# A minibinder against P53 and DNA-damage regulated 1

The target was P53 and DNA-damage regulated 1, a small protein from the fish group Eupercaria, in a sequence that may represent a single domain. The site lay across several helices and an adjoining loop, mixing charged and nonpolar surface.

Target sequence: MDAETQRVLEFLTQVEETAEDVLSTKQQIVDLDSKRNRNREALSAIKNEMSDTEKVKVCFGSIFIKFPKLKTTEMIHKDQQQLDEEIKALRKGLKEKVNRLNEIQGKPELKGYRIAPLSSDEVKIINSFLKG

Starting binder, 80 residues: SRELARRLKRLVRIAIIVAREAGDDSISPEERQMYLKLFAAFLTRINEIIGKDPSLKAYADRKLGEKVKRRVRKAMRLLQ

In silico complex, binder last:
């Protein structure tokens, strides 16, 4: 394998790995935000539809355990705080990974690949995919 | 080969996500161009693997279906 082919493969590997990290991080944020939304809905239902003496079923895997309303609300608020911190960390990490992806694309070979308009070869492969 | 199949599944998963991002209305033209160039790169690698093991084409065709094609068409139109 010649040196130019090896350089292209190394850059493509870096692009694949970094792009995967960016997209995986975005998906993790979406997943955690969904859990945060479900927790908000649970808190609203508990607050508006239950007395302070009622118990709430809480699922631990396949097992349900009943807890007092106050304890359950505290558990959910604590989970919300943990989710908030985790999402904040993932967003910071996402920004760093996007910056790394941009830096990789600034290298000589990837710079032409990234900055230039879609080449005729790139357009051809996309159009072939769309027709297929 | 099991190794080629593993690599193909990873590339296809990423290509699907990149296509979704390329079709996002809220990104800049520079970001859209970047995602489309990445999508083309992933297609190239996917086609290389299918060239080595043609039995993987059915999997790739199934996963990179009409939903993905609609997103890529949208991205190409928005870039123009």
């Amino acid at each position: 394998m010649d040196a130019e082919t090896q350089r292209v493969l190394e850059f493509l590997t870096q692009v694949e790995e970094t792009a995967e990290d960016v997209l995986s991080t975005k998906q993790q944020i979406v997943d955690l935000d969904s859990k945060r939304n479900r927790n908000r809905e649970a808190l609203s239902a508990i607050k508006n539809e239950m007395s302070d003496t009622e118990k709430v079923k809480v699922c631990f895997g396949s097992i349900f355990i009943k807890f007092p309303k106050l304890k359950t609300t505290e558990m959910i608020h604590k989970d919300q705080q943990q989710l908030d911190e985790e999402i904040k960390a993932l967003r910071k990490g996402l920004k760093e990974k996007v910056n790394r992806l941009n830096e990789i694309q600034g290298k000589p070979e990837l710079k032409g690949y990234r900055i230039a308009p879609l080449s005729s070869d790139e357009v051809k492969i996309i159009n072939s995919f769309l027709k297929g | 080969s099991r190794e080629l199949a593993r690599r193909l599944k990873r590339l296809v998963r990423i290509a699907i996500i990149v296509a979704r991002e390329a079709g996002d209305d809220s990104i800049s033209p520079e970001e859209r161009q970047m995602y489309l160039k990445l999508f083309a790169a992933f297609l190239t690698r996917i086609n290389e693997i299918i060239g080595k093991d043609p039995s993987l084409k059915a999997y790739a065709d199934r996963k990179l279906g009409e939903k993905v094609k609609r997103r890529v068409r949208k991205a190409m139109r928005l870039l123009q």

None of these binders was made or tested, so all structures and binding effects are predictions. Each mutant was built on and compared with the parent, meaning the best design up to that point. Mutations were always in the binder, and target residues are identified as such.

## The acidic patches

Against the target, R10→N made for an essentially unchanged binder in the predictions. In binder helix 1, R10 had formed a salt bridge with target E20, whereas the shorter, neutral asparagine only grazed target A19 and L23. Binder R73 also lost its hold on target L130. These interactions appeared dispensable, and the parent was kept.

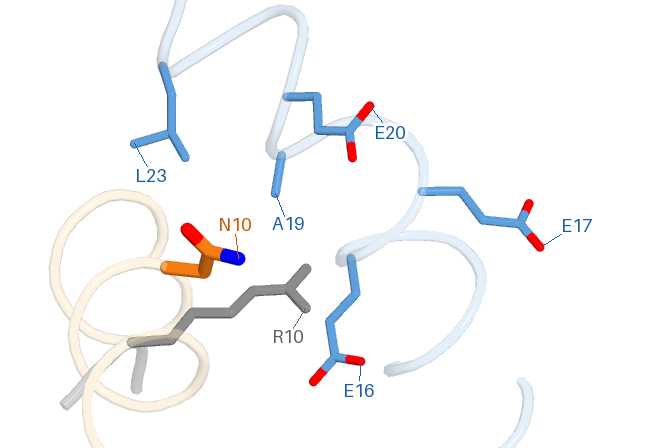
R10→N near target E16, A19, E20 and L23, with the old side chain in gray, the new one in orange and target residues in blue. In every panel, a dashed line is a polar contact in that particular model; the text follows the consensus of the predictions, so the two can differ.

R13→H, a turn further along, was predicted to be affinity-neutral. The arginine's salt bridge to target E20 gave way to a histidine that lay against target E16 and hydrogen-bonded to it. The new polar interaction may have offset the old, and the mutation was not retained.

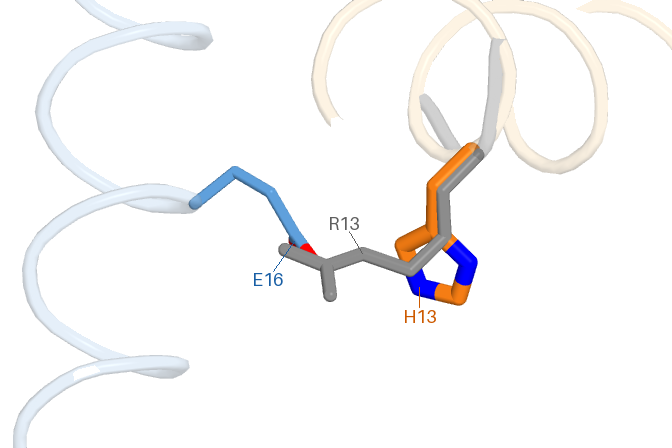
R13→H beside target E16, with the old binder laid onto the new pose.

Next to the parent, the K37→Y mutant was predicted to bind worse, and it was dropped. K37, in helix 2, had rested against target Y113, L118 and E122, pairing its charge with that glutamate. The mutant could not be placed reliably, so its contacts were unknown. A rigid, neutral ring plausibly fitted poorly where a flexible chain with a positive tip had been.

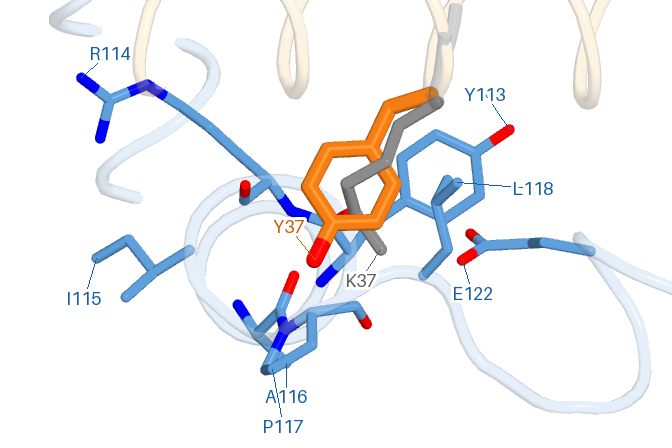
K37→Y laid onto the parent's pose, among target Y113, L118 and E122.

I14→K made for a binder of about the same computed affinity. This helix 1 isoleucine had only brushed target E16, while lysine formed a salt bridge with target E20. Binder R13 lost its own bridge to that glutamate, suggesting an exchange of partners with no net benefit. The parent stood.

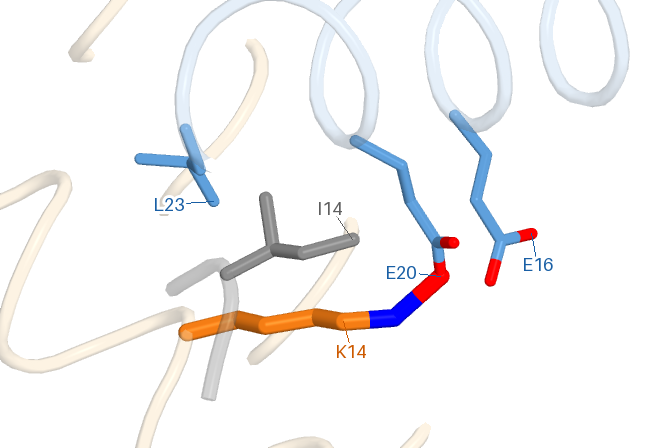
I14→K near target E16, E20 and L23.

## Along the target's first helix

K52→L was classed as affinity-enhancing in the predictions. The lysine, late in helix 2, had made no lasting contact, but leucine settled against target E4 and V8. Binder R7 also engaged target L12, T13 and E16, although R13 lost its salt bridge. A nonpolar side chain probably helped by covering the exposed valine, and this mutant became the parent.

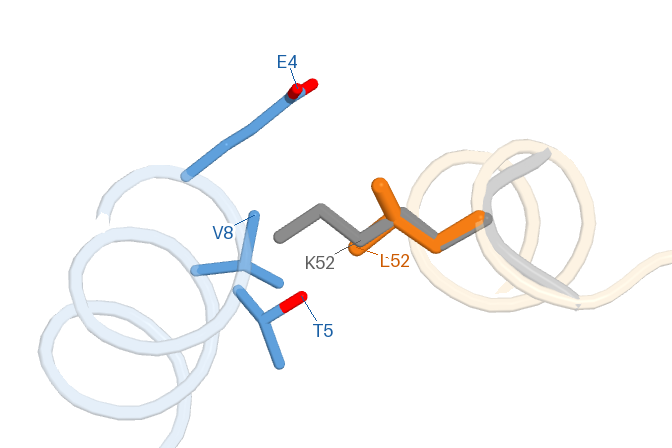
K52→L by target E4, T5 and V8, with the old binder laid onto the new pose.

Compared with that parent, the R45→A mutant was modelled as binding better, and it was carried forward. The helix 2 arginine had lain across target L12 and V15. Alanine met target F11 instead, as did the neighbouring binder residue T44. Removing a bulky charge from this hydrophobic face likely let the helices fit more closely, outweighing the loss of a salt bridge between binder E31 and target R91.

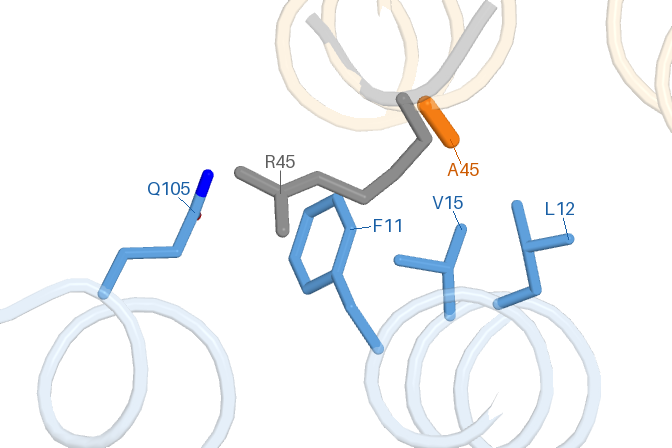
R45→A among target F11, L12, V15 and Q105.

I17→R left predicted binding much as it was, and was not kept. Both side chains reached from helix 1 to target L23, and binder I14, V18 and L52 picked up contacts without evident benefit. Arginine's hydrocarbon stem could presumably stand in for isoleucine here.

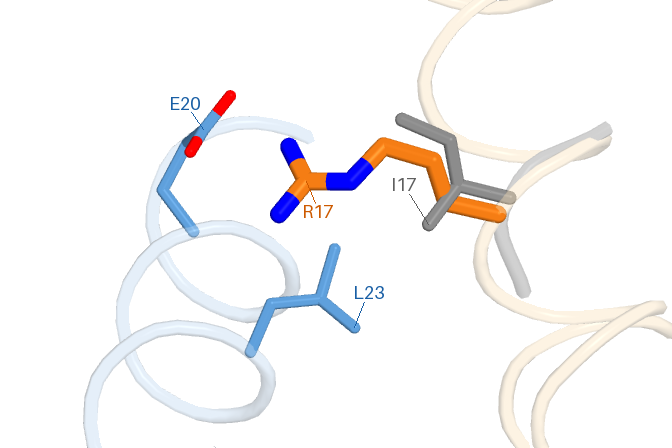
I17→R next to target E20 and L23.

Together, L11→A and E48→Q were predicted to enhance affinity, and both passed into the parent. In helix 1, L11 had pressed on target E16, whereas alanine touched target L12. Position 48, in helix 2, stayed against target V8 while shedding its charge. Binder L4 and R7 now reached target L9, although binder E21 lost its salt bridge to target K26. Less bulk may have reseated helix 1, and a neutral amide may have suited the valine better, but neither mutation was examined alone.

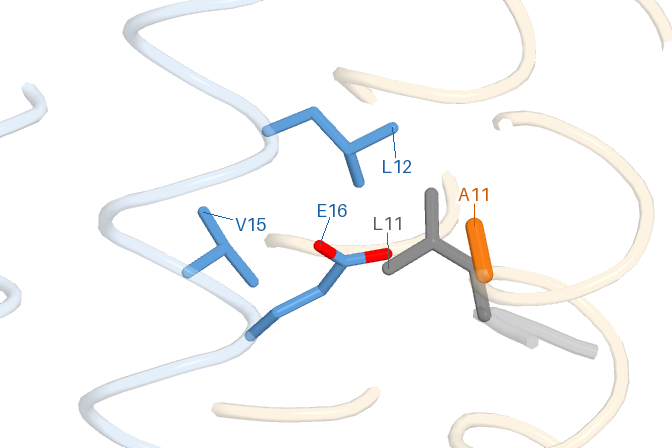
L11→A, from the double mutant, with target L12, V15 and E16.

## The target loop and the rim of the site

The mutant carrying Q33→T and G51→K was expected to bind about as well as the parent, which stayed in place. Both positions lay in helix 2. Q33 had skimmed the target loop from I115 to L118, and threonine sat more firmly on target P117 and L118, while binder K37 gained a hydrogen bond to the backbone of target A116. Position 51 made no steady contact in either form. The contacts did not explain why the closer fit brought no gain.

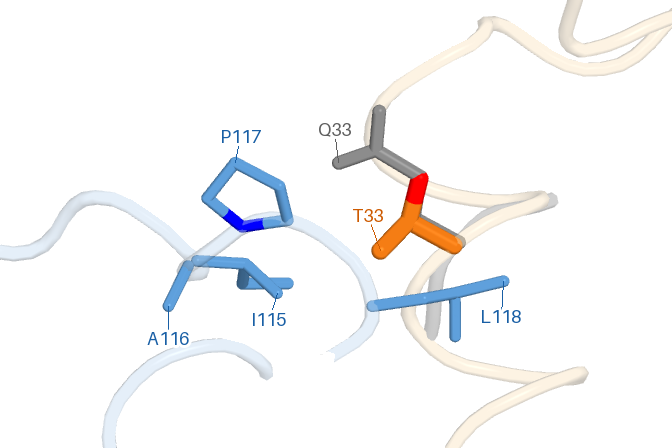
Q33→T, from the double mutant, beside target I115, A116, P117 and L118.

R10→K made for an equivalent binder in the models and was set aside. In this parent, R10 bridged to target E16 and E20. Lysine still leaned on the former but formed a salt bridge only with the latter. As with asparagine earlier, the exact ion pairing at this position seemed to matter little.

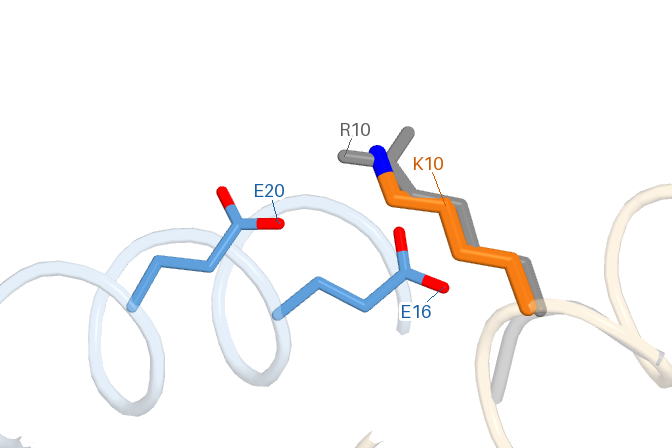
R10→K facing target E16 and E20.

Q33→E was computed to be affinity-neutral, so glutamine remained. Either side chain made only glancing contact with the target loop from I115 to L118. The added charge probably stayed exposed to water, where it would cost little.

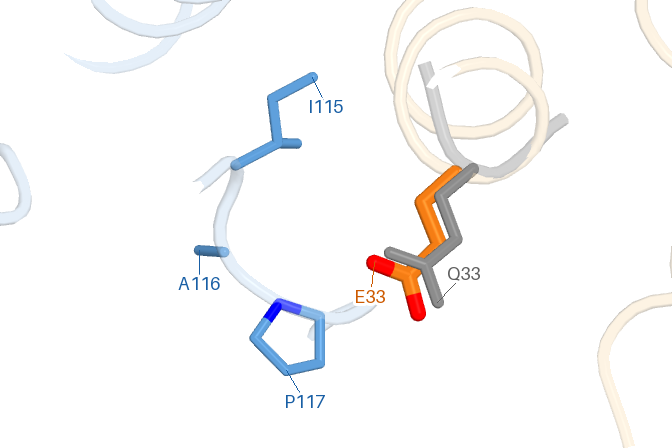
Q33→E near target I115, A116 and P117.

## The helical faces and their borders

Next to the parent, the Q48→Y mutant bound equally well in the predictions. Tyrosine kept the contact with target V8 and extended to target F11, while binder K37 lost touch with target I115. The site evidently had room for a ring without rewarding it, and Q48 was retained.

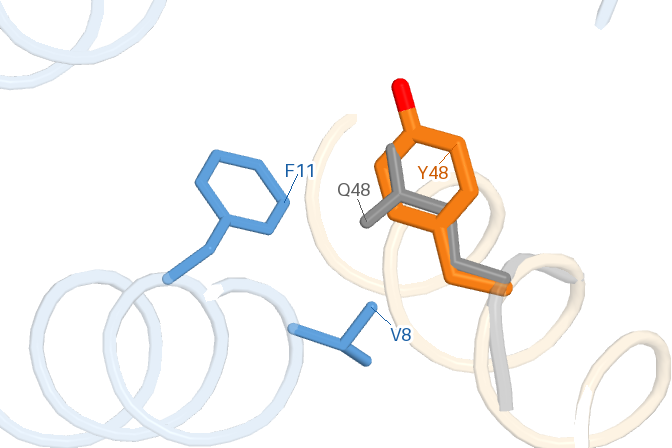
Q48→Y against target V8 and F11.

E3→R gave a binder of unchanged predicted strength and was not adopted. Near the start of helix 1, glutamate had scarcely reached target L9, whereas arginine lay along target M1 and L9. Tolerance of a charge reversal suggested a peripheral, largely solvated position.

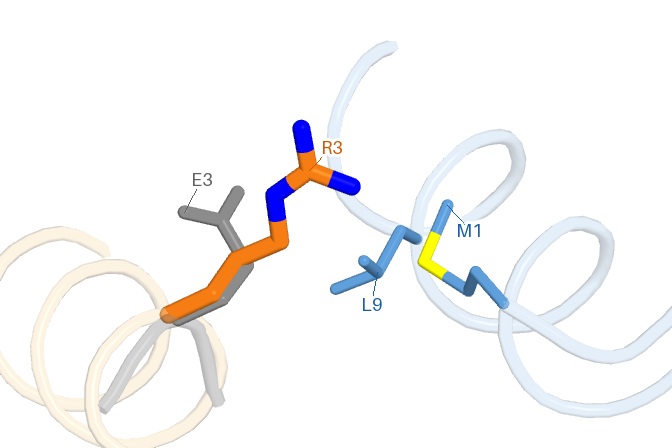
E3→R by target M1 and L9.

L38→F was predicted to raise affinity and became part of the parent. From the middle of helix 2, both leucine and phenylalanine touched target T18, A19, V22 and L101, a hollow between target helices. Since these partners were the same, the larger ring probably filled the space more completely. Elsewhere, hydrogen bonds appeared from the binder's A11 backbone to target E16 and from binder K37 to the target's A116 backbone, while binder L79 left target L118.

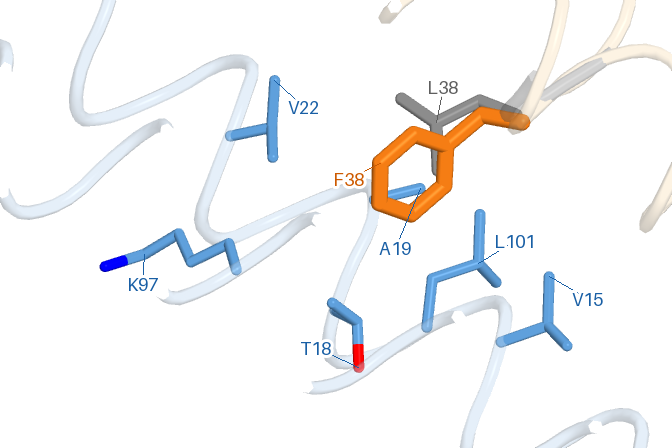
L38→F among target T18, A19, V22 and L101.

The M76→L mutant was expected to bind about as well as this new parent, and methionine was kept. From helix 4, M76 had rested on target L118 and I126, which the shorter leucine only brushed. Close packing at this position appeared not to be essential.

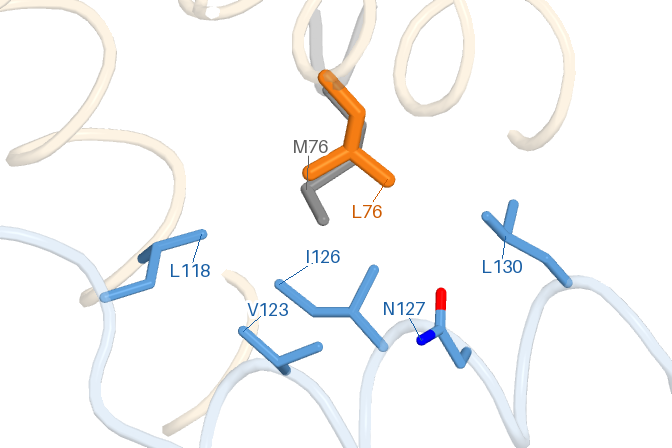
M76→L near target L118, I126, N127 and L130.

Q33→L made for neither a better nor a worse binder in the predictions, and was not retained. Glutamine had touched target P117, and leucine spread onto target I115 and L118 as well. However, binder E30, M34 and K37 lost packing against target R114, I115 and E122, respectively, so the gain may have come at its neighbours' expense.

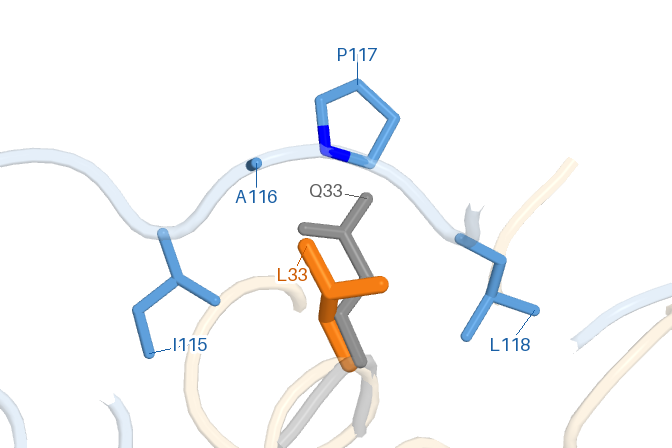
Q33→L alongside target I115, P117 and L118.

The combination of F38→N and T44→Y was predicted to be strongly affinity-reducing, and it was rejected. Asparagine gave up the ring's partners for target V98 and N102 and a hydrogen bond to target Q105. At position 44, threonine's contact with target F11 was replaced by a tyrosine against target E4, V8 and I125, hydrogen-bonded to the glutamate. Binder E3, L4 and R7 all came away from target L9, suggesting a shifted pose. An emptied hollow, crowding by tyrosine, or both could have been responsible.

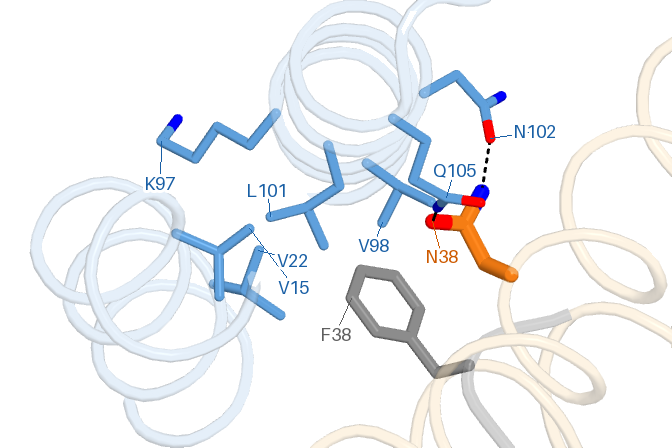
F38→N, from the double mutant, with target V22, V98, L101, N102 and Q105.

Beside the parent, the F42→L mutant was modelled as binding about equally well. F42, in helix 2, had spanned target L12, V15, E16 and A19, and leucine kept only the valine. The contacts did not explain why this loss was tolerated. Phenylalanine stayed.

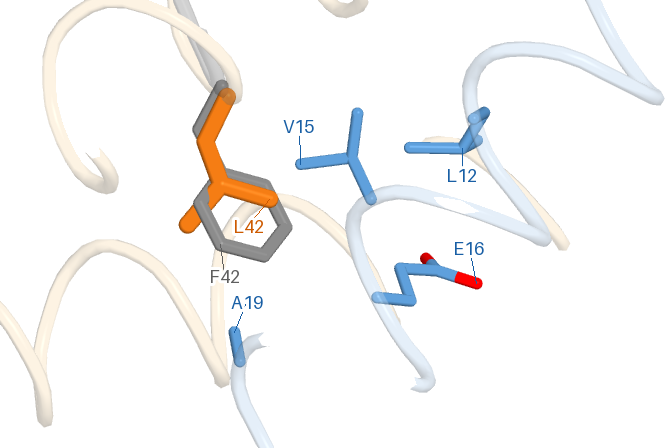
F42→L facing target L12, V15, E16 and A19.

Q33→R came out as affinity-neutral in the predictions, leaving the parent in place. Arginine preserved the contact with target P117 and added a hydrogen bond to the backbone of target I115, while binder R10 lost its salt bridge to target E16. Like the other substitutions here, it pointed to an edge position with little chemical preference.

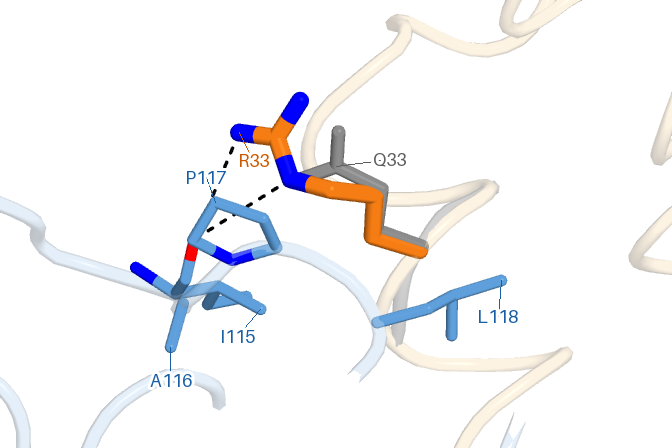
Q33→R beside target I115, A116, P117 and L118.

## The interface as a whole

The best design combined L11→A, L38→F, R45→A, E48→Q and K52→L. It was predicted to bind far better than the starting binder, with a confidently modelled interface.

Final sequence: SRELARRLKRAVRIAIIVAREAGDDSISPEERQMYLKFFAAFLTAINQIIGLDPSLKAYADRKLGEKVKRRVRKAMRLLQ

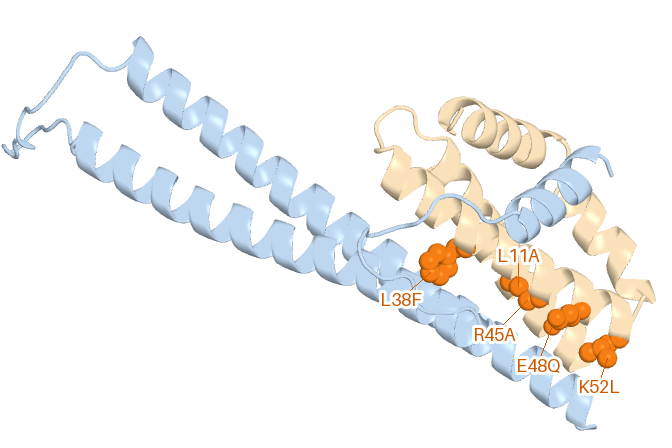
The whole final complex, with the target in pale blue, the binder in pale orange and side chains that differ from the start as orange spheres.

The predictions favored a binder whose helix 2 carried the interface with nonpolar side chains sized to their surroundings. That meant phenylalanine at 38 for the hollow by target V22 and L101, alanine at 45 against target F11 and L12, and leucine at 52 over target V8. A small residue at 11 and a neutral one at 48 were favored as a pair, and lysine at 37 was preferred to tyrosine beside target E122. Binder L36, F39, L43, V68 and V72 covered the hydrophobic patch around target I126, F129 and L130, though these positions were never varied.

The features to avoid were long, charged side chains at 45 and 52, an aromatic ring in place of K37, and a small polar residue at 38 combined with a bulky one at 44. The substitutions tried at 3, 10, 13, 14, 17 and 33 made little difference, even when they added contacts. Predicted affinity generally responded more to the fit against the target's hydrophobic helical faces than to salt bridges along the rim.